User: Which surface of the target does this nanobody cover? The target is a CGCGG family rSAM-modified RiPP protein from Bacillales, or possibly one domain of it.

Target sequence: MEKNWSVSLEEDNYINNIELLVNDALTAVSQTAKGFYVNIVTPAKLGNPDDYLTDVLQLHFGNKVDAQFIDQCGCGGYVLRVWKSK

Starting nanobody: QLQLQESGPGLVKPSETLSLTCTVSGGSVSSPFYVWSWIRQPPGKGLEWIGHIVSGFGPDYNPSLKNRVTISVDTSKNQFSLKLSSVTAADTAVYYCARRRAGKSGFDSRGQGTLVTVSS

In silico complex, binder last:
Amino acid sequence: MEKNWSVSLEEDNYINNIELLVNDALTAVSQTAKGFYVNIVTPAKLGNPDDYLTDVLQLHFGNKVDAQFIDQCGCGGYVLRVWKSK
Amino acid sequence: QLQLQESGPGLVKPSETLSLTCTVSGGSVSSPFYVWSWIRQPPGKGLEWIGHIVSGFGPDYNPSLKNRVTISVDTSKNQFSLKLSSVTAADTAVYYCARRRAGKSGFDSRGQGTLVTVSS
């Protein structure tokens, strides 16, 4: 994706399978071009995505990414913005 | 309950390859949250990190061992493995497999360990 974009990972199957959510988040970040970001929208029931996604993103991408919790969207989900900086 | 169990030959001849397998139960080697590690403790010495692997990504190795070590994952058997080639008596140690969660510095689970002796 050579643009800023968003992915919604809010379906019920994510609530029951957090590893699926994390794998799909990793895929979305890998698909994001350098200099752009992806907003990852996660279910509110899983809590703040910064608590479970940020460390995994650092493990897999290292210093190529920068993750920032933005806010709760109008849909009720939480938004983690991930910049692909390198 | 997560369990890690080392298996493999306890005696290896010099110049041959040490081969160990860690069988994981109560969790998945495919989990994106975890790093799967091999460590060893030679008799009377401290722990030495051998290397680790994240499923779907390449391994990272101790630079002092990198030319002799291979770590791999078999997701179909829920296992990860160590091969250490060209062994000498200096490779005699208790070998442990261990799991570390992303973002943490320590292991949250470790196997009981298996002694591997390198001897003629």

Reply: It covers a helical surface where the target's hydrophobic Ile18, Val22, Tyr52, Val56 and Leu59 lie alongside polar Glu19, Asp55 and His60. All structures here are computed, as is each verdict on whether a mutation helps, harms or leaves binding alone; nothing is measured. Numbering is sequential along each chain, without an antibody scheme. Each trial starts from the best design so far, the incumbent, and is compared with it.

User: What does mutating the binder's Gly56 to Ile do?

Reply: The variant is predicted to bind worse. Gly56, in CDR2, has no stable contact with the target, and the Ile version cannot be placed reliably, so contacts don't explain the result. The loop may need glycine's backbone freedom.

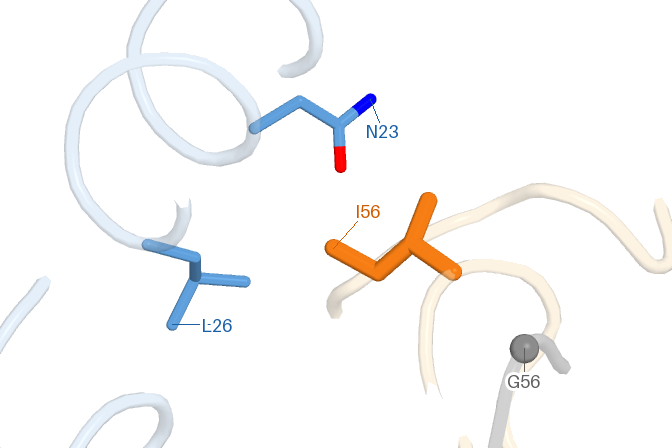
Gly56 to Ile near target Asn23 and Leu26, with the old side chain gray, the new one orange and target residues blue. The close-ups each come from a single predicted structure, whose polar contacts are dashed; some don't hold up in repeat predictions, and the text doesn't count them.

User: And Pro32 to Val with Val54 to Asn?

Reply: Predicted affinity falls sharply. In CDR1, Pro32 rests against target Glu19 and Val22, and its backbone hydrogen-bonds to His60. In CDR2, Val54 meets target Leu59 and His60. The variant has no dependable binding geometry. A looser loop or a polar group beside Leu59 could be responsible.

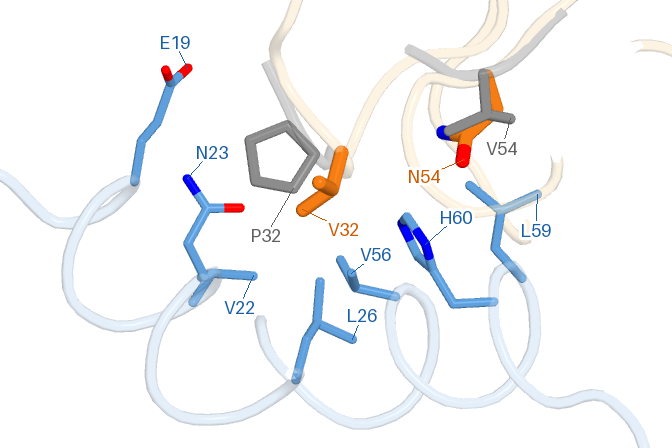
Pro32 to Val and Val54 to Asn, overlaid on the earlier pose, with target Glu19, Val22, Leu59 and His60.

User: What about Pro32 to Leu with Ala102 to Phe?

Reply: This pair underperforms badly in silico. Ala102, in CDR3, fits its methyl group against target Asp55, Val56 and Leu59. A phenyl ring may be too large there, but no reliable complex emerges, and the loss of proline could also matter.

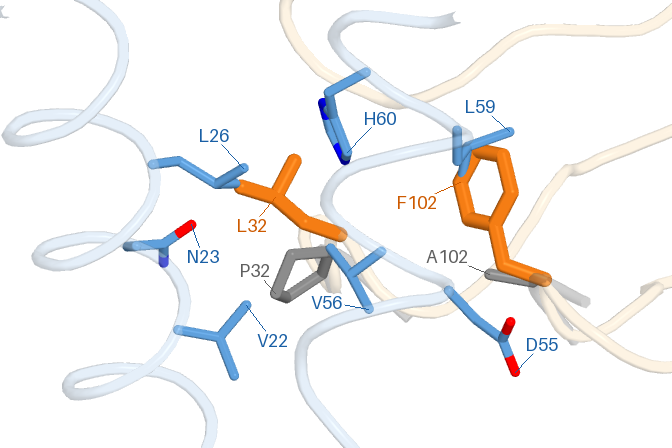
Pro32 to Leu and Ala102 to Phe, overlaid on the earlier pose, with target Val22, Asp55, Val56 and Leu59.

User: How does Ala102 to Val fare by itself?

Reply: Predicted binding is greatly reduced. Adding just two methyl groups leaves the nanobody without a convincing placement, which suggests that the space by target Asp55, Val56 and Leu59 is too tight for a larger side chain.

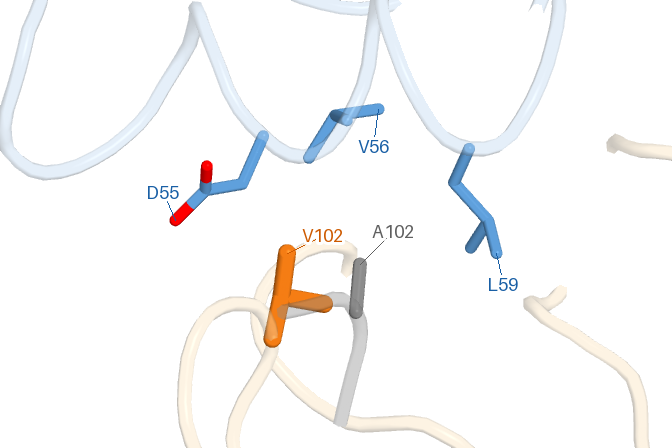
Ala102 to Val beside target Asp55, Val56 and Leu59.

User: What happens with Phe57 to Gly?

Reply: It is predicted to bind better and becomes the incumbent. The CDR2 ring lies against target His60, whereas glycine makes no lasting contact. The binder's Phe33 also loses its contact with target Tyr52. These losses don't explain a gain, though glycine might let CDR2 settle with less strain.

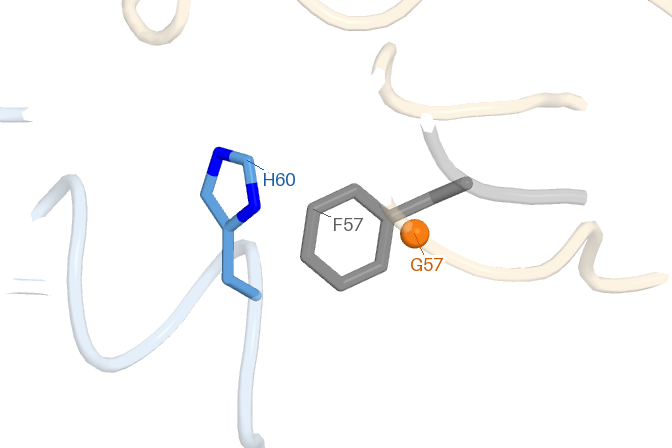
Phe57 to Gly beside target His60.

User: With Gly57 carried forward, what about Phe33 to Leu plus Ala102 to Val?

Reply: Predicted affinity falls steeply. In the incumbent, Phe33 of CDR1 spans target Ile18, Glu19, Val22 and Val56, while the variant's placement is uncertain. Leucine may cover that patch less well, but Val102 is already damaging alone, so the ring's share is unknown.

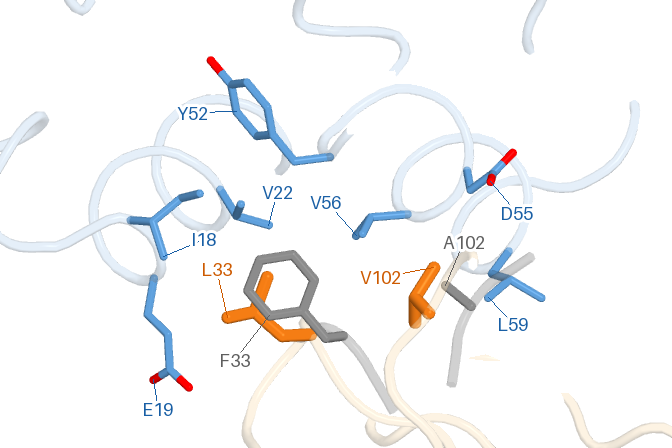
Phe33 to Leu and Ala102 to Val with target Ile18, Val22, Val56 and Leu59.

User: And Val35 to Asp with Ala102 to Leu?

Reply: The variant underperforms in silico. Val35 in CDR1 and Ala102 both lean on target Leu59. After the mutations, the nanobody sits differently and neither new residue keeps hold of the target. Charge beside a leucine and extra bulk at 102 are both plausible causes.

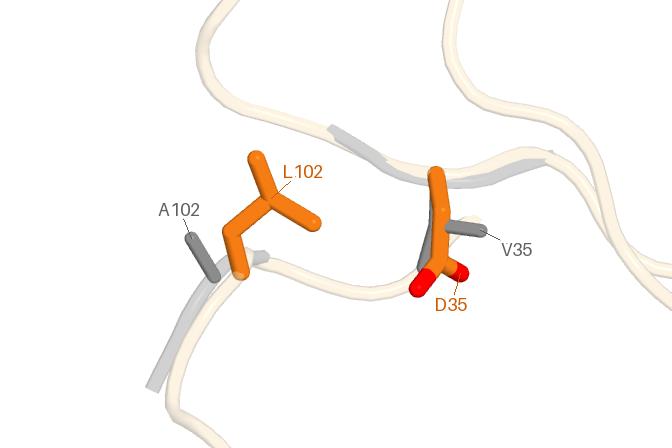
Val35 to Asp and Ala102 to Leu, with the old binder overlaid on the new pose and no target residue close enough to draw.

User: What comes of Ser31 to Lys with Val54 to Tyr?

Reply: It is predicted to bind far worse. Ser31 in CDR1 hydrogen-bonds to target Glu19, and Val54 sits against target Leu59 and His60. Lysine could in principle pair with glutamate, but there is no trustworthy complex to show that. Either larger residue may simply not fit.

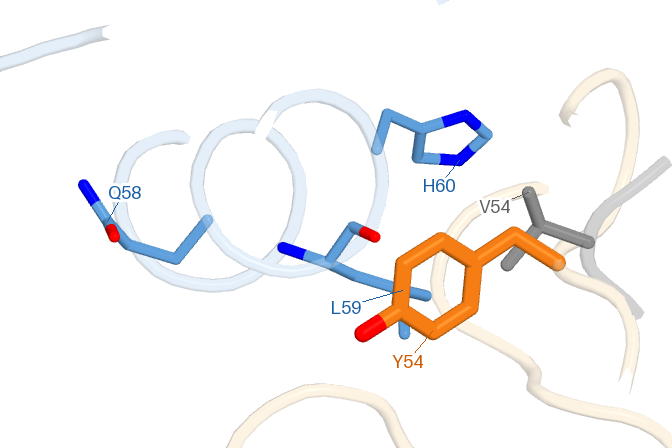
Val54 to Tyr, overlaid on the earlier pose, with target Gln58, Leu59 and His60.

User: How about Gly103 to Pro?

Reply: Predicted binding is much reduced. Gly103 in CDR3 only grazes target Asp55, yet with proline no clear binding arrangement is found. Proline restricts the backbone and might pull the neighbouring Ala102 out of place.

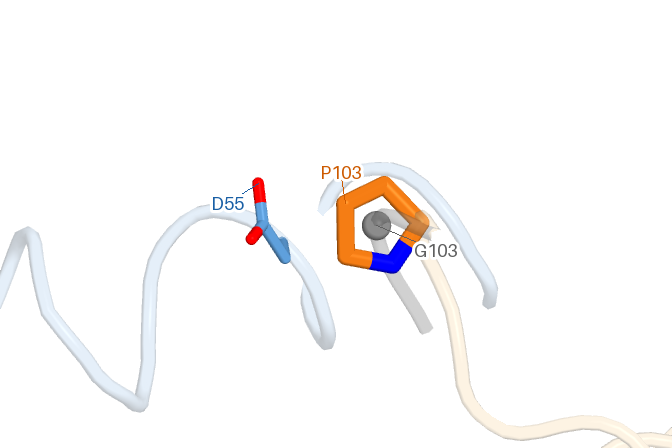
Gly103 to Pro near target Asp55.

User: What does Pro32 to Trp do?

Reply: Predicted binding is essentially unchanged, so the incumbent stays. Tryptophan keeps the backbone hydrogen bond to target His60, adds one to Glu19, and lies across Val22, Asn23, Leu26 and His60. There appears to be room for a large ring, although the wider contact brings no clear gain here.

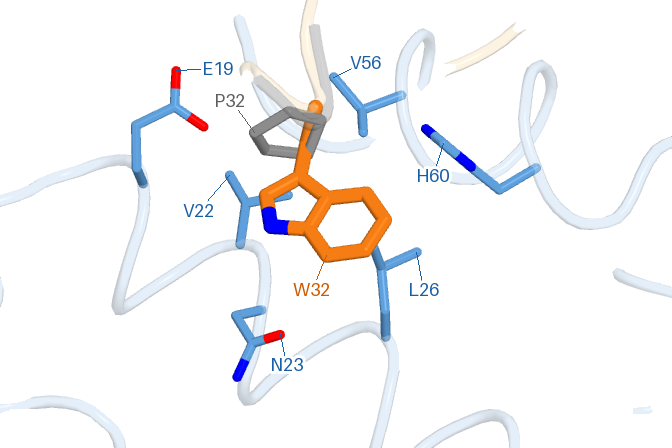
Pro32 to Trp with target Glu19, Val22, Asn23, Leu26 and His60.

User: And Pro32 to Trp together with Ser55 to Leu?

Reply: This pair outperforms the incumbent in silico, and both mutations are kept. Trp32 makes the same contacts as in the previous trial, so the difference points to Leu55, at least alongside tryptophan. Contacts don't show why, since this CDR2 position only brushes target His60 as either serine or leucine.

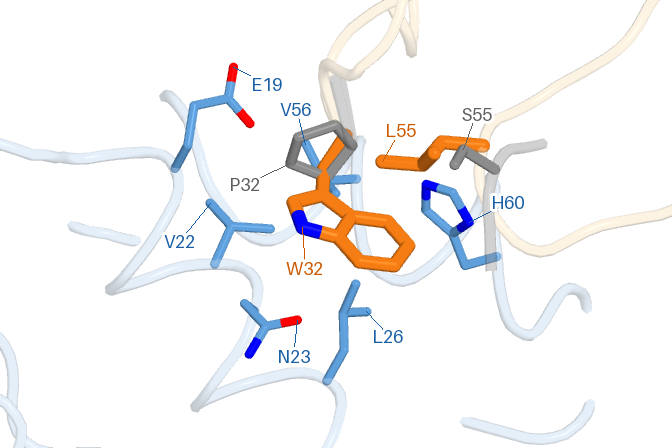
Pro32 to Trp and Ser55 to Leu with target Glu19, Val22, Leu26 and His60.

User: What if Leu55 stays and the mutation is Trp32 to Pro?

Reply: Predicted affinity falls, so Trp32 remains. Proline gives up the contacts with target Asn23 and Leu26, the packing against His60 and the backbone bond to Glu19. Tryptophan's broad face thus seems useful when Leu55 is present, suggesting that the two mutations work together.

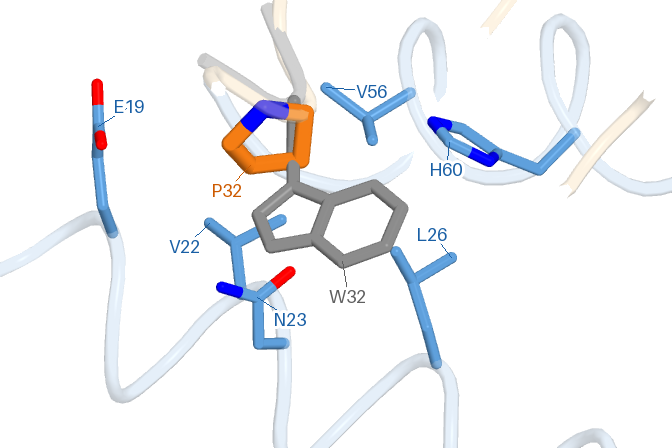
Trp32 to Pro with target Glu19, Val22, Asn23, Leu26 and His60.

User: How does Gly56 to Ile fare on this incumbent?

Reply: It is predicted to bind much worse. Isoleucine now reaches target Leu26, where glycine has no regular partner, so even a new hydrophobic contact can accompany a loss. Both trials at this position fit the idea that CDR2 needs a backbone shape that glycine adopts more easily.

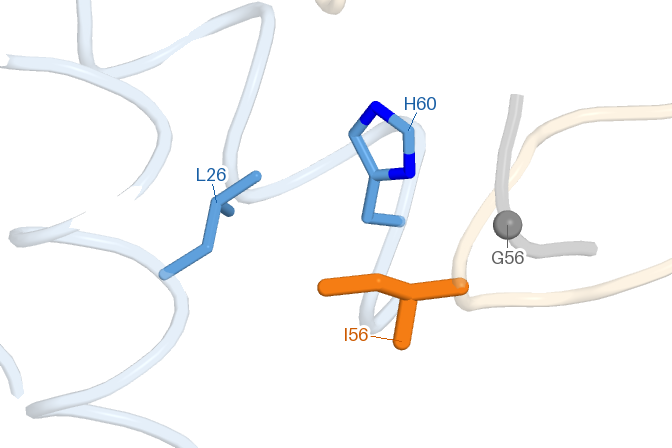
Gly56 to Ile with target Leu26 and His60.

User: What about Tyr34 to Gly with Ala102 to Leu?

Reply: The variant underperforms by a wide margin in silico. Tyr34 in CDR1 has only a glancing contact with target Leu59 but may support the loop, while leucine may crowd the site that Ala102 fills. The modelled complex is unreliable, and the two effects can't be separated.

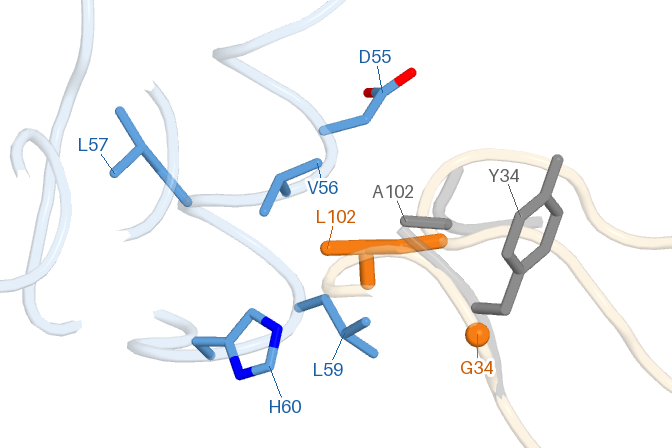
Tyr34 to Gly and Ala102 to Leu, overlaid on the earlier pose, with target Asp55, Val56 and Leu59.

User: And Ser30 to Asn with Tyr34 to Lys?

Reply: Predicted binding is severely reduced. The original CDR1 residues only skim the target, Ser30 at Glu19 and Tyr34 at Leu59, so direct contacts hardly explain why the variant finds no settled position. A structural role for tyrosine would fit both of its replacements, though neither is made alone.

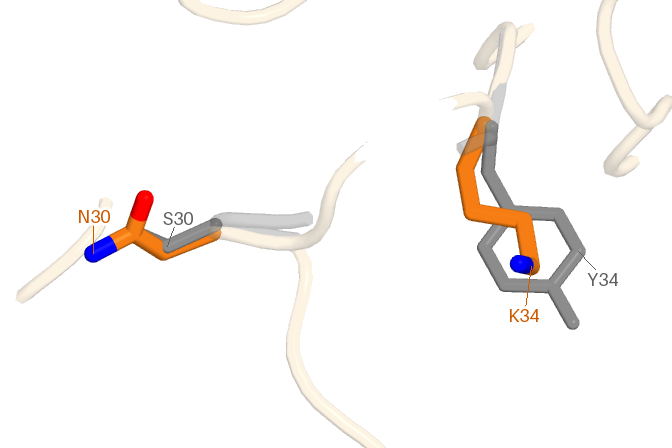
Ser30 to Asn and Tyr34 to Lys, overlaid on the earlier pose, with no target residue close enough to draw.

User: What happens with Ala102 to Asn?

Reply: That variant is predicted to bind far worse. Alanine's fit against target Asp55, Val56 and Leu59 gives way to an uncertain placement. Polar asparagine and nonpolar valine each do harm alone, so size is a likelier problem than polarity.

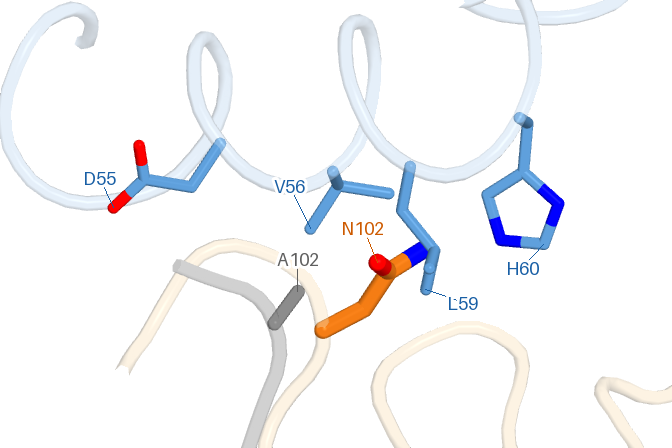
Ala102 to Asn, overlaid on the earlier pose, with target Asp55, Val56, Leu59 and His60.

User: What does Val35 to Ala do?

Reply: Predicted affinity rises, making this the incumbent. Valine presses against target Leu59, while alanine scarcely reaches it. Less contact doesn't itself explain the gain, but a smaller side chain may let the surrounding residues seat better.

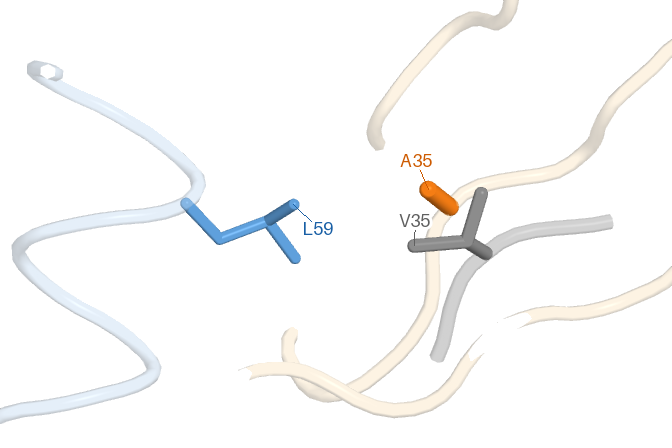
Val35 to Ala beside target Leu59.

User: Which design is best overall?

Reply: It carries Pro32 to Trp, Val35 to Ala, Ser55 to Leu and Phe57 to Gly. It is predicted to bind far better than the start, with a confidently modelled interface.

Its sequence: QLQLQESGPGLVKPSETLSLTCTVSGGSVSSWFYAWSWIRQPPGKGLEWIGHIVLGGGPDYNPSLKNRVTISVDTSKNQFSLKLSSVTAADTAVYYCARRRAGKSGFDSRGQGTLVTVSS

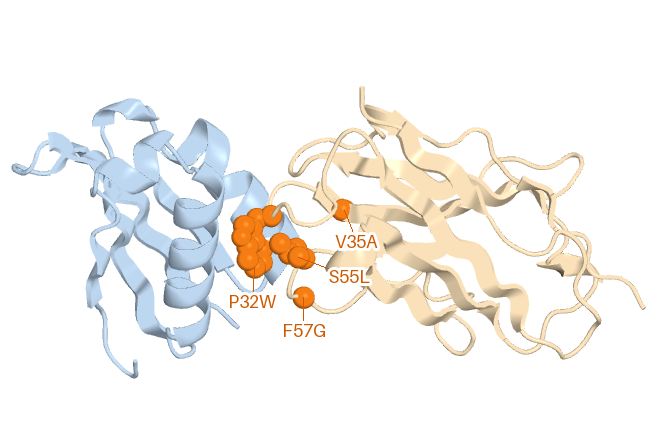
The whole final complex, with the target pale blue, the binder pale orange and side chains that differ from the start as orange spheres.

User: What does this target want from a binder?

Reply: The predictions favor an interface carried by binder positions 31, 32, 33, 54 and 102. Ser31 offers a hydrogen bond to target Glu19. Trp32, best accompanied by Leu55, covers target Val22, Asn23 and Leu26 and makes backbone hydrogen bonds with Glu19 and His60. Aromatic Phe33 covers target Ile18, Val22 and Val56, and compact, nonpolar Val54 meets target Leu59 and His60. Positions 31, 33 and 54 change only in pairs, so their needs are less certain.

Elsewhere the predictions favor small residues: alanine at 102 against target Asp55, Val56 and Leu59, alanine at 35, and glycine at 56, 57 and 103. They argue against enlarging Ala102, placing isoleucine at 56 or proline at 103, and, more tentatively, replacing Tyr34.